# Minibinder variants against a Bacillales AraC effector-binding domain

The binder covered a mixed surface on an AraC effector-binding domain-containing protein from Bacillales. Helices rich in aromatic and aliphatic side chains lay alongside strands bearing charged residues, and several loops completed the site. The 63-residue minibinder met this surface mainly through its second helix. All structures and binding effects described here were predicted by computation, and experiments might show otherwise.

Target sequence: MTGTIVRLPEKHFIGMSFSGSFQTLIAGMPGHWGDFLKRQDEIAQVIEPTVRYDISDENRSFQMHTEYVAVEVENFAHIPQKMVGFTIPARTYAKFTHVGPMTQVQNTYTQLFQWLHAQGLQMDESALRLERYDERYIPSMHAADRVENTYEIFIPLLDK

Starting binder sequence: NDEEIEKELNKYSMVSLIFLNKRLQSLVFSVLFLGSESGGSDEEIEGLQRELEIVERIIARRQ

This is the structural model for those sequences.
């Protein structure tokens, strides 16, 4: 598996945040996507209606972590109740594509980190990891064991 | 011990185990391969590696 270096522009997001201890996040993960999908239509000004992001805060403290399920929007004119708006600045990522059953995502992540190491690239641990989902795989809706499941992983790189 | 860790991890859904795997791999990469600062002691890092190994074994068995 080979990564691609990409520069993404500044992006605005509206979605649901989930913060807590590592154990709290793990316990809550099965419901998080379903809860967002039920309320996604409340969000106006969506840039790509079929695209959703799982956005991860890679905080090194090990005490508190934040996960977002969100959509890219043009602005924050209206933020639905119990949702948040946030902006991710333009930056450089290593982009990887997962294809296959979701049980094989562990293999995809092993390969992407091996590739980063081989390229001498450094992850920016203060930035957010993006996982971009479109119609090829929608968590909570599509079966996880489909061989055609496809989504994209963006690892934030240290700016040079 | 490994048996107690595996017993607890087997209670989670596949969705939760995949989420945990991704987070553990990111943490291990930060500490072991990039040489960046970690948030934990050597014992905590070893615990992360052990948990990662067990999670991957469970996911593989459920395939």
């Amino acid at each position: 598996m080979t990564g691609t270096i990409v520069r993404l522009p500044e992006k605005h997001f509206i979605g649901m945040s989930f913060s807590g201890s590592f154990q709290t996040l793990i316990a809550g993960m099965p419901g998080h996507w379903g809860d967002f999908l039920k309320r996604q239509d409340e969000i106006a000004q969506v840039i790509e209606p079929t695209v959703r992001y799982d956005i991860s805060d890679e905080n090194r403290s090990f005490q508190m972590h934040t996960e977002y399920v969100a959509v890219e929007v043009e602005n924050f004119a209206h933020i639905p109740q119990k949702m948040v708006g946030f902006t991710i600045p333009a930056r450089t990522y290593a982009k990887f594509t997962h294809v296959g059953p979701m049980t094989q995502v562990q293999n995809t992540y092993t390969q992407l980190f091996q590739w980063l190491h081989a390229q001498g690239l450094q992850m920016d641990e203060s930035a957010l990891r993006l996982e971009r989902y479109d119609e090829r795989y929608i968590p909570s809706m599509h079966a996880a064991d489909r061989v055609e499941n496809t989504y994209e992983i963006f690892i934030p790189l240290l700016d040079k | 011990n490994d048996e107690e860790i595996e017993k607890e991890l087997n209670k989670y859904s596949m969705v939760s185990l995949i989420f945990l795997n991704k987070r553990l791999q990111s943490l291990v990469f930060s500490v072991l391969f990039l040489g960046s600062e970690s948030g934990g002691s050597d014992e905590e890092i070893e615990g992360l590696q052990r948990e990662l190994e067990i999670v991957e074994r469970i996911i593989a068995r459920r395939q």

Mutations always refer to the binder. Each variant was built on and compared with the parent, meaning the best design up to that point.

## R23W and Q63L

The variant carrying R23W and Q63L scored below the parent. In helix 2, R23 had formed a salt bridge with target E67, hydrogen-bonded to the backbone of target D57 and T66, and rested against target F22. The terminal Q63 had hydrogen-bonded to the backbone of target T103. The variant could not be placed reliably. Losing these polar interactions was a plausible cause, though the two mutations were not separated.

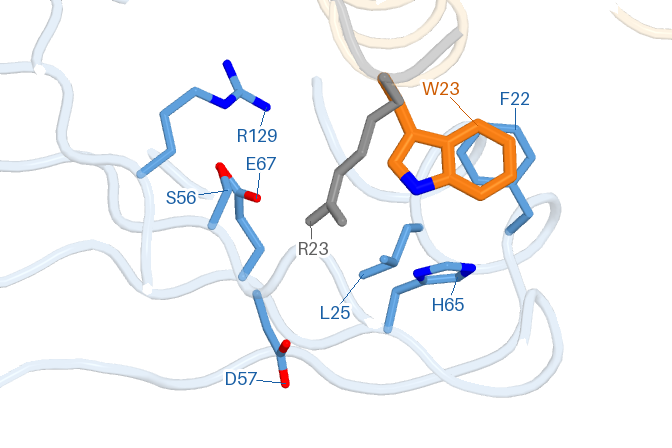
R23W laid onto the parent's pose near target F22, D57 and E67, with the old side chain gray, the new one orange and target residues blue. The close-ups each come from a single predicted structure, whose polar contacts are dashed; the discussion ignores those that don't recur across predictions.

## L24Q

With L24Q, predicted affinity fell. This helix 2 leucine had lain against target F22, and no dependable pose emerged for the variant. A polar amide was probably a poorer partner for the aromatic ring.

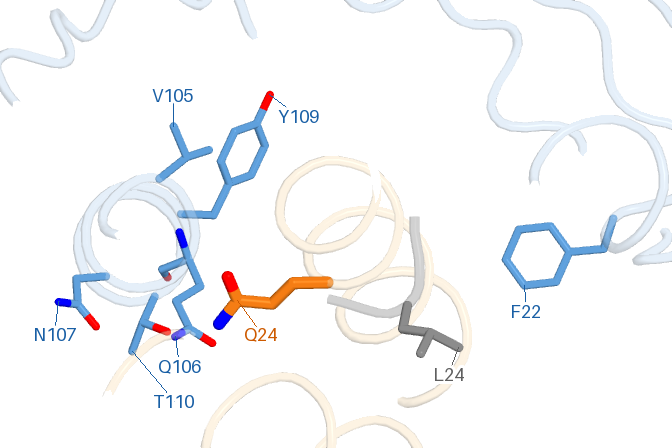
L24Q overlaid on the parent's pose, with target F22, Q106 and Y109.

## F19D

F19D lowered predicted affinity. From helix 2, F19 had touched target L25, I26, M29 and E67. The new binding geometry was uncertain, but a short, negative aspartate would be expected to suit neither the hydrophobic residues nor the glutamate.

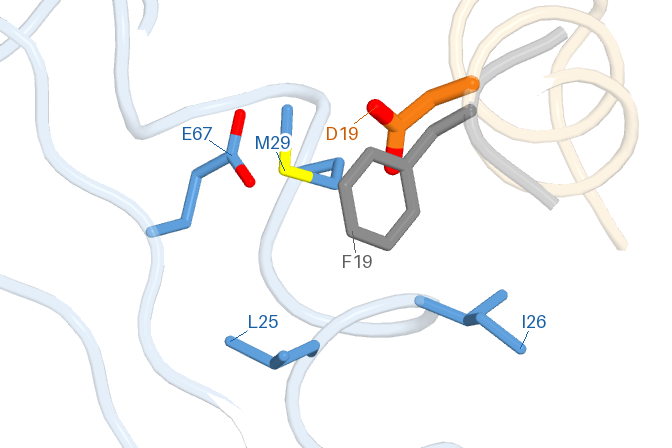
F19D laid onto the parent's pose among target L25, I26, M29 and E67.

## N21H and K22Y

Together, N21H and K22Y scored below the parent. Of these helix 2 neighbours, N21 had contacted target Q106, while K22 had run along target V105 and Y109 and formed a salt bridge with target E131. The variant had no trustworthy pose. Tyrosine cannot supply lysine's charge, which may have mattered, although the histidine could also have contributed.

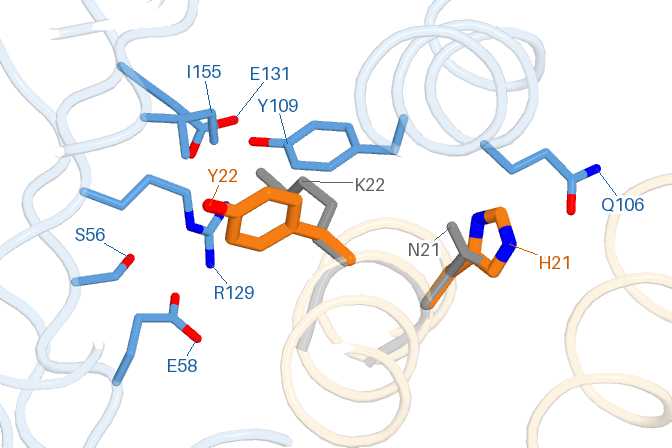
N21H and K22Y on the parent's pose, with target Q106, Y109 and E131.

## I18K

Predicted affinity fell with I18K. The isoleucine in helix 2 had sat against target M102 and V105. Bringing a charge to this nonpolar patch was probably costly, though the prediction did not establish where the lysine went.

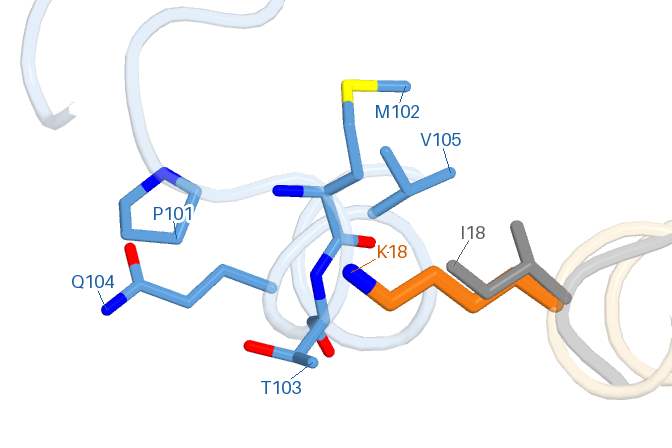
I18K overlaid on the parent's pose beside target M102, T103 and V105.

## I59R

The I59R variant scored below the parent. In helix 3, I59 had leaned on target T103 and Q106. The altered complex was too uncertain to interpret, but a compact, branched side chain may have fitted there better than a long, charged one.

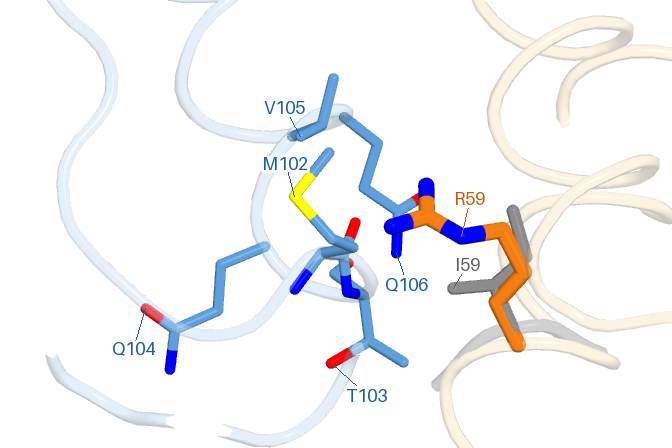
I59R laid onto the parent's pose near target T103 and Q106.

## F19I and G39I

Combining F19I with G39I lowered predicted affinity. F19 had covered the patch around target I26 and M29, whereas loop residue G39 had only grazed target R60. Neither isoleucine could be positioned with confidence. Hydrophobicity without the ring's reach may have been insufficient at position 19, or the loop may have needed glycine's flexibility.

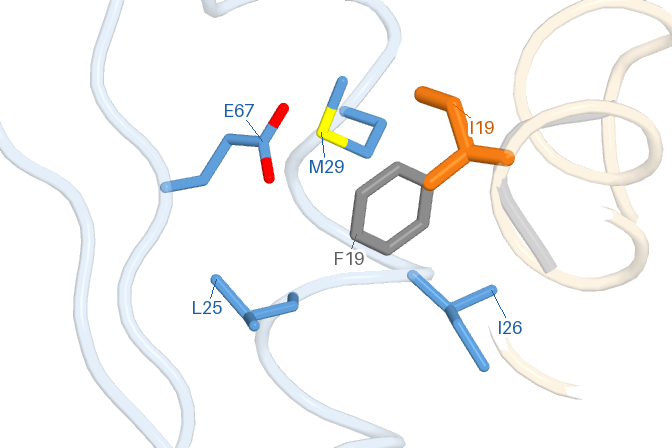
F19I on the parent's pose, with target L25, I26, M29 and E67.

## F19T and F29M

The pair F19T and F29M scored below the parent. It removed two rings from helix 2: F19 from the patch around target M29, and F29 from target F113, L116 and M123. No reliable pose remained. Reduced nonpolar contact was a reasonable explanation, but the cost could not be divided between the sites.

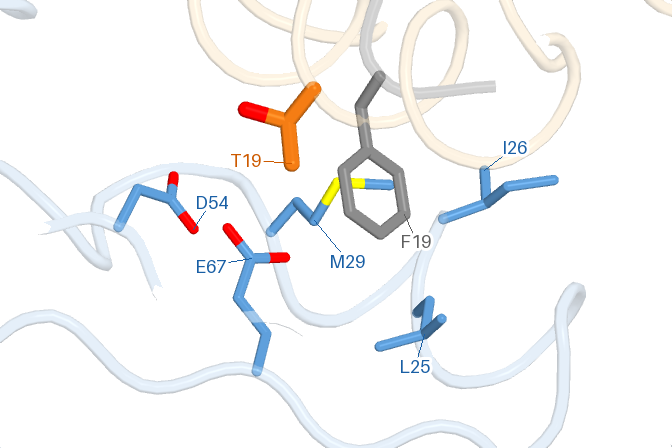
F19T with target I26, M29, D54 and E67.

## L24V and E37G

L24V with E37G brought predicted affinity down. L24 had touched target F22, while loop residue E37 had no consistent partner, and the variant's placement was unresolved. Valine may have been too short to reach the ring, in keeping with L24Q disturbing the same contact, or glycine may have loosened the loop.

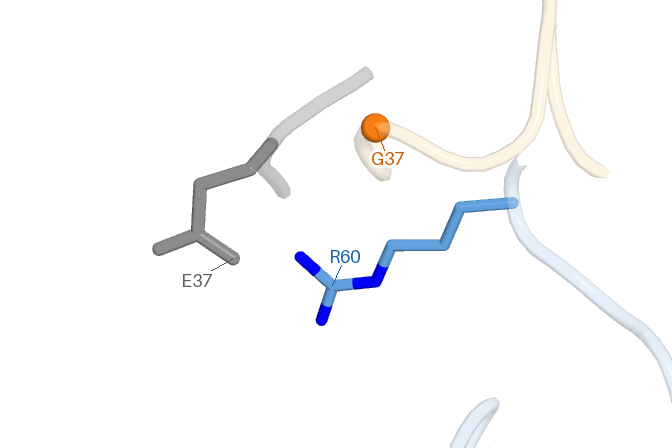
E37G shown with target R60.

## G40Y and E56Q

The variant with G40Y and E56Q scored far above the parent. Loop residue G40 had made no steady contact, but Y40 lay against target R60 and hydrogen-bonded to its backbone. In helix 3, Q56 kept the glutamate's contact with target Q106 and added a hydrogen bond through its own backbone.

Elsewhere, binder R23 gained contact with target E58, and binder S26 with target M123. Hydrogen bonds were lost from binder Q25 to the backbone of target Q106 and T110, and from binder S26 to target E58. A new loop anchor could explain the gain, as could the neutral amide at position 56. Both mutations were carried forward.

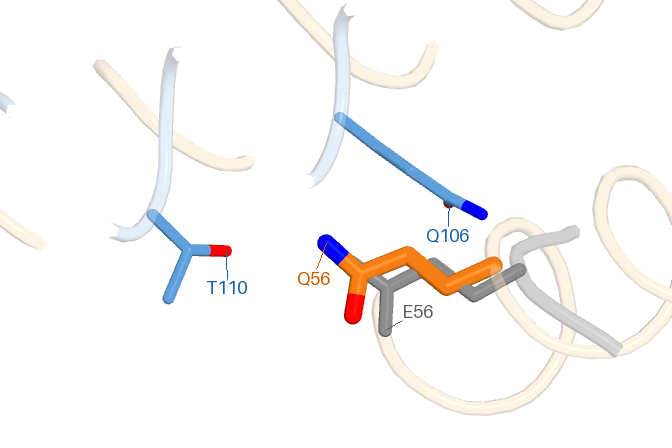
E56Q with target Q106 and T110.

## Y12M and I18F

Predicted affinity fell sharply with Y12M and I18F. In the parent, loop residue Y12 had rested on target I26, and I18 on target M102. The variant gave no credible pose. Since both replacements were hydrophobic, the problem may have been shape, such as crowding by the ring at position 18 or loss of the ring at position 12.

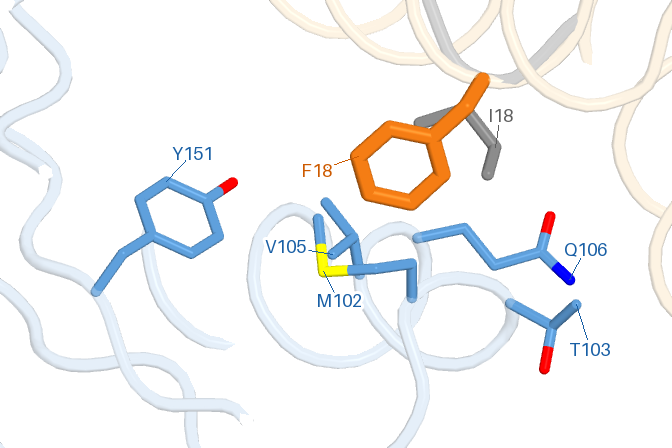
I18F overlaid on the parent's pose near target M102, V105 and Y151.

## L27F and F29D

With L27F and F29D, predicted affinity rose. In helix 2, L27 had touched target R60, whereas F27 reached target F22, E58, F62 and H65. F29 had contacted target F113, L116, H117 and M123. Of these, D29 kept only F113, but it hydrogen-bonded to both the side chain and backbone of target T110.

The pose also shifted. Binder Y12 moved from target I26 to Q23 and binder S16 engaged target A27, while binder M14 and V15 lost their contacts with target T103 and M29, respectively. Broader aromatic packing and new hydrogen bonds may together have outweighed the losses. This variant became the parent.

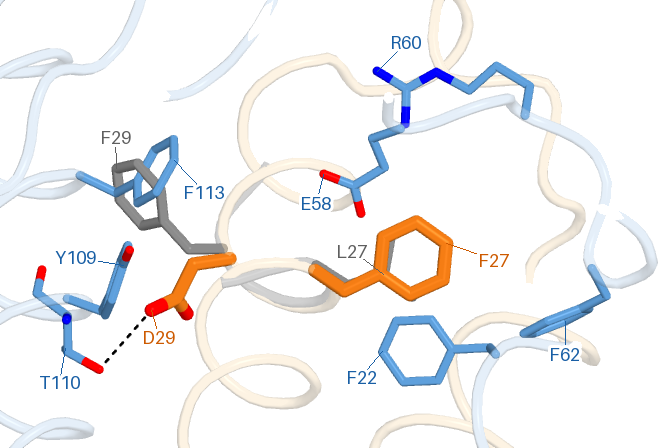
L27F and F29D, with the old binder laid onto the new pose, near target F22, F62, T110 and F113.

## V15E

V15E left predicted affinity about level. Both side chains at this helix 2 position touched target P30, which suggested a tolerant site. Binder K22 gained a hydrogen bond to target Y133 and binder D29 gained packing against target T110, while binder F33 lost contact with target M123. The parent was kept.

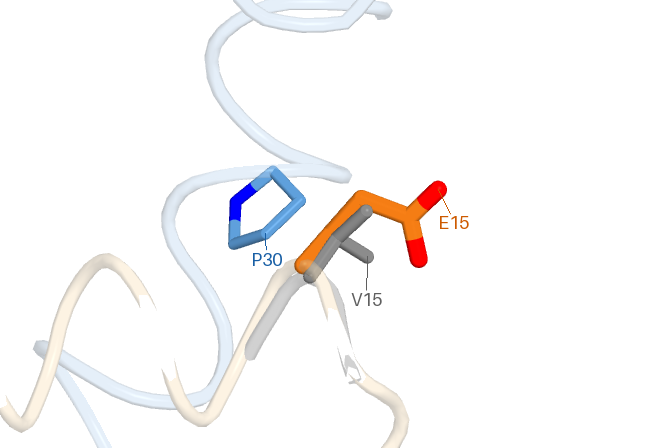
V15E beside target P30.

## S26N

The S26N variant scored below the parent. Both residues lay against target Y109 from helix 2, but serine hydrogen-bonded to target R129 and asparagine to target E58 instead. Binder F27 also picked up target R60. The small hydroxyl and its bond to the arginine seemed to suit this spot better than the larger amide.

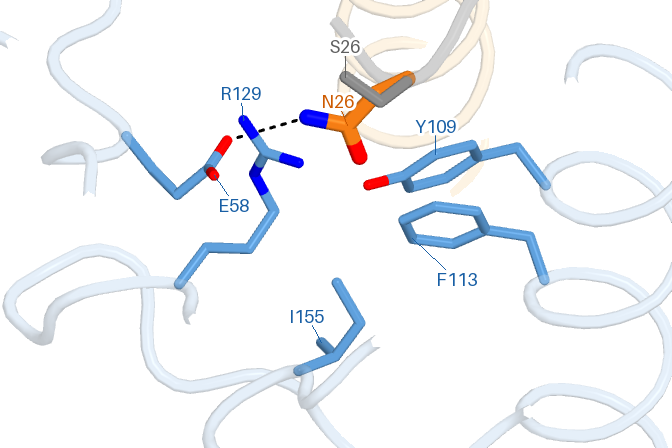
S26N with target E58, Y109 and R129.

## V31L

Predicted affinity was essentially unchanged by V31L. Neither residue at this helix 2 position made a lasting contact with the target, so the extra carbon probably had little to act on. The mutation was not retained.

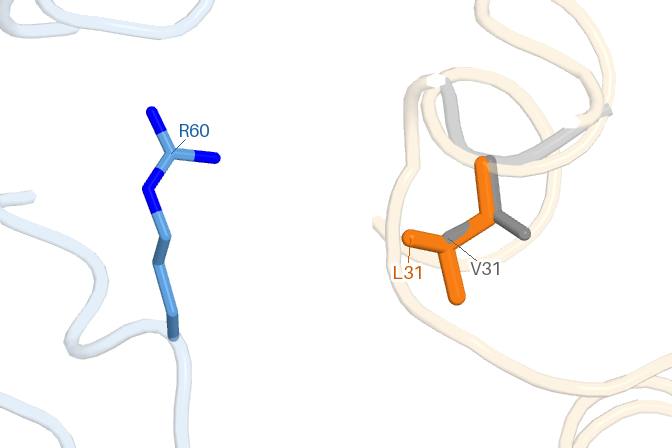
V31L shown with target R60.

## S38Q

S38Q scored above the parent. The loop serine had only brushed target R60 and E125, whereas glutamine hydrogen-bonded to that glutamate, probably thanks to its longer reach. Binder F27, D29 and F33 gained packing against target R60, T110 and Q114, respectively. Packing was lost between binder K22 and target E131, binder S30 and target M123, and binder F33 and target L116. S38Q was carried forward.

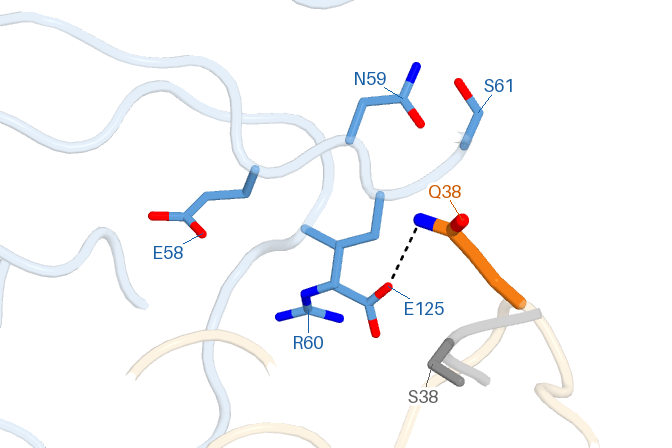
S38Q with target E58, R60 and E125.

## D29L and S36V

Predicted affinity dropped steeply with D29L and S36V. L29 touched target Y109, T110 and F113 but lacked the aspartate's hydrogen bond to target T110. In the loop, V36 merely rested against target E125, where serine had hydrogen-bonded. The backbone of binder E37 also lost its bond to that glutamate, and binder F19 lost contact with target P139. Nonpolar contact apparently failed to replace the hydrogen bonds, although neither mutation was tested alone.

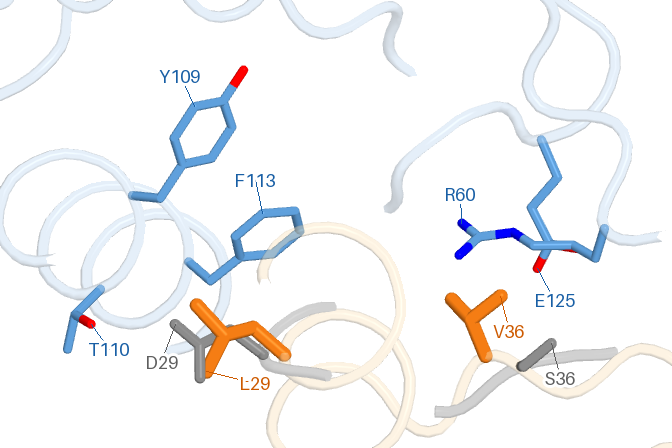
D29L and S36V with target Y109, T110, F113 and E125.

## F19D and S30T

The variant combining F19D and S30T scored far below the parent. F19 had been nestled against target M29, P30, W33 and P139. Further along helix 2, S30 had hydrogen-bonded to target R60 and touched target F113. The variant's pose could not be established. Because F19D alone had lowered predicted affinity earlier, a charge in this hydrophobic patch was a likely contributor, while the effect of S30T remained unknown.

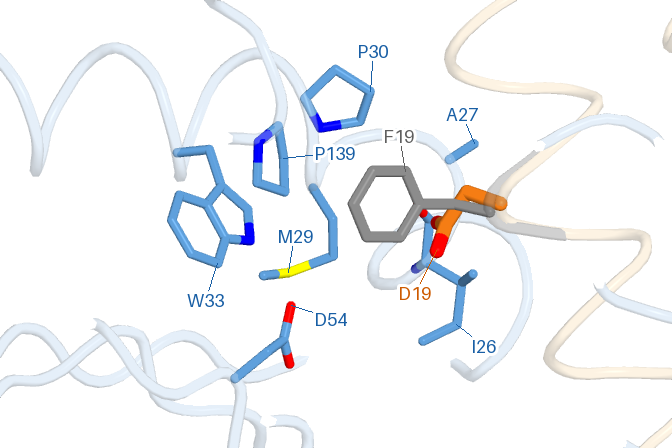
F19D laid onto the parent's pose among target M29, P30, W33 and P139.

## The resulting design

The best design was the variant that added S38Q to G40Y, E56Q, L27F and F29D. It scored far above the starting binder, and its interface was predicted with confidence.

Final binder sequence: NDEEIEKELNKYSMVSLIFLNKRLQSFVDSVLFLGSEQGYSDEEIEGLQRELEIVQRIIARRQ

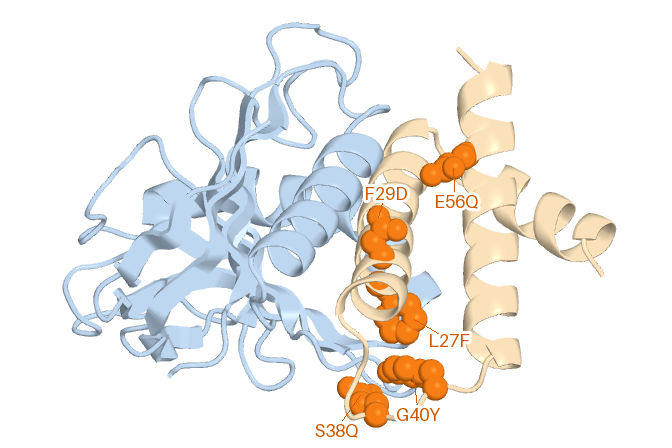
The whole final complex, with the target pale blue, the binder pale orange and side chains that differ from the start as orange spheres.

## What this target wants from a binder

The predictions favored a second helix with well-fitted hydrophobic side chains: binder F19 against target M29, P30 and W33, binder L24 against target F22, and binder I18 against target M102. Binder I59 supported them from helix 3 by resting on target T103. A single polar or charged replacement at each of these positions lowered predicted affinity. Other hydrophobic shapes at 18, 19 and 24 also scored lower, though only in paired mutations.

At the polar parts of the site, the favored designs kept salt bridges from binder K22 to target E131 and from binder R23 to target E67, along with a small serine at 26 bonded to target R129. They combined an aromatic residue at 27, near target R60 and F62, with an aspartate at 29 bonded to target T110. The evidence for 22, 23, 27 and 29 came from paired changes.

In the loop after helix 2, the predictions favored hydrogen bonds to target E125 from binder S36, the E37 backbone and Q38, with S38Q the only gain traced to a single mutation. Tyrosine at 40, against target R60, was favored together with glutamine at 56. Positions 15 and 31 tolerated the substitutions tried. The changes to avoid, by these predictions, were putting charge on the hydrophobic contacts, removing the ring at 19, and trading established hydrogen bonds or salt bridges for nonpolar bulk.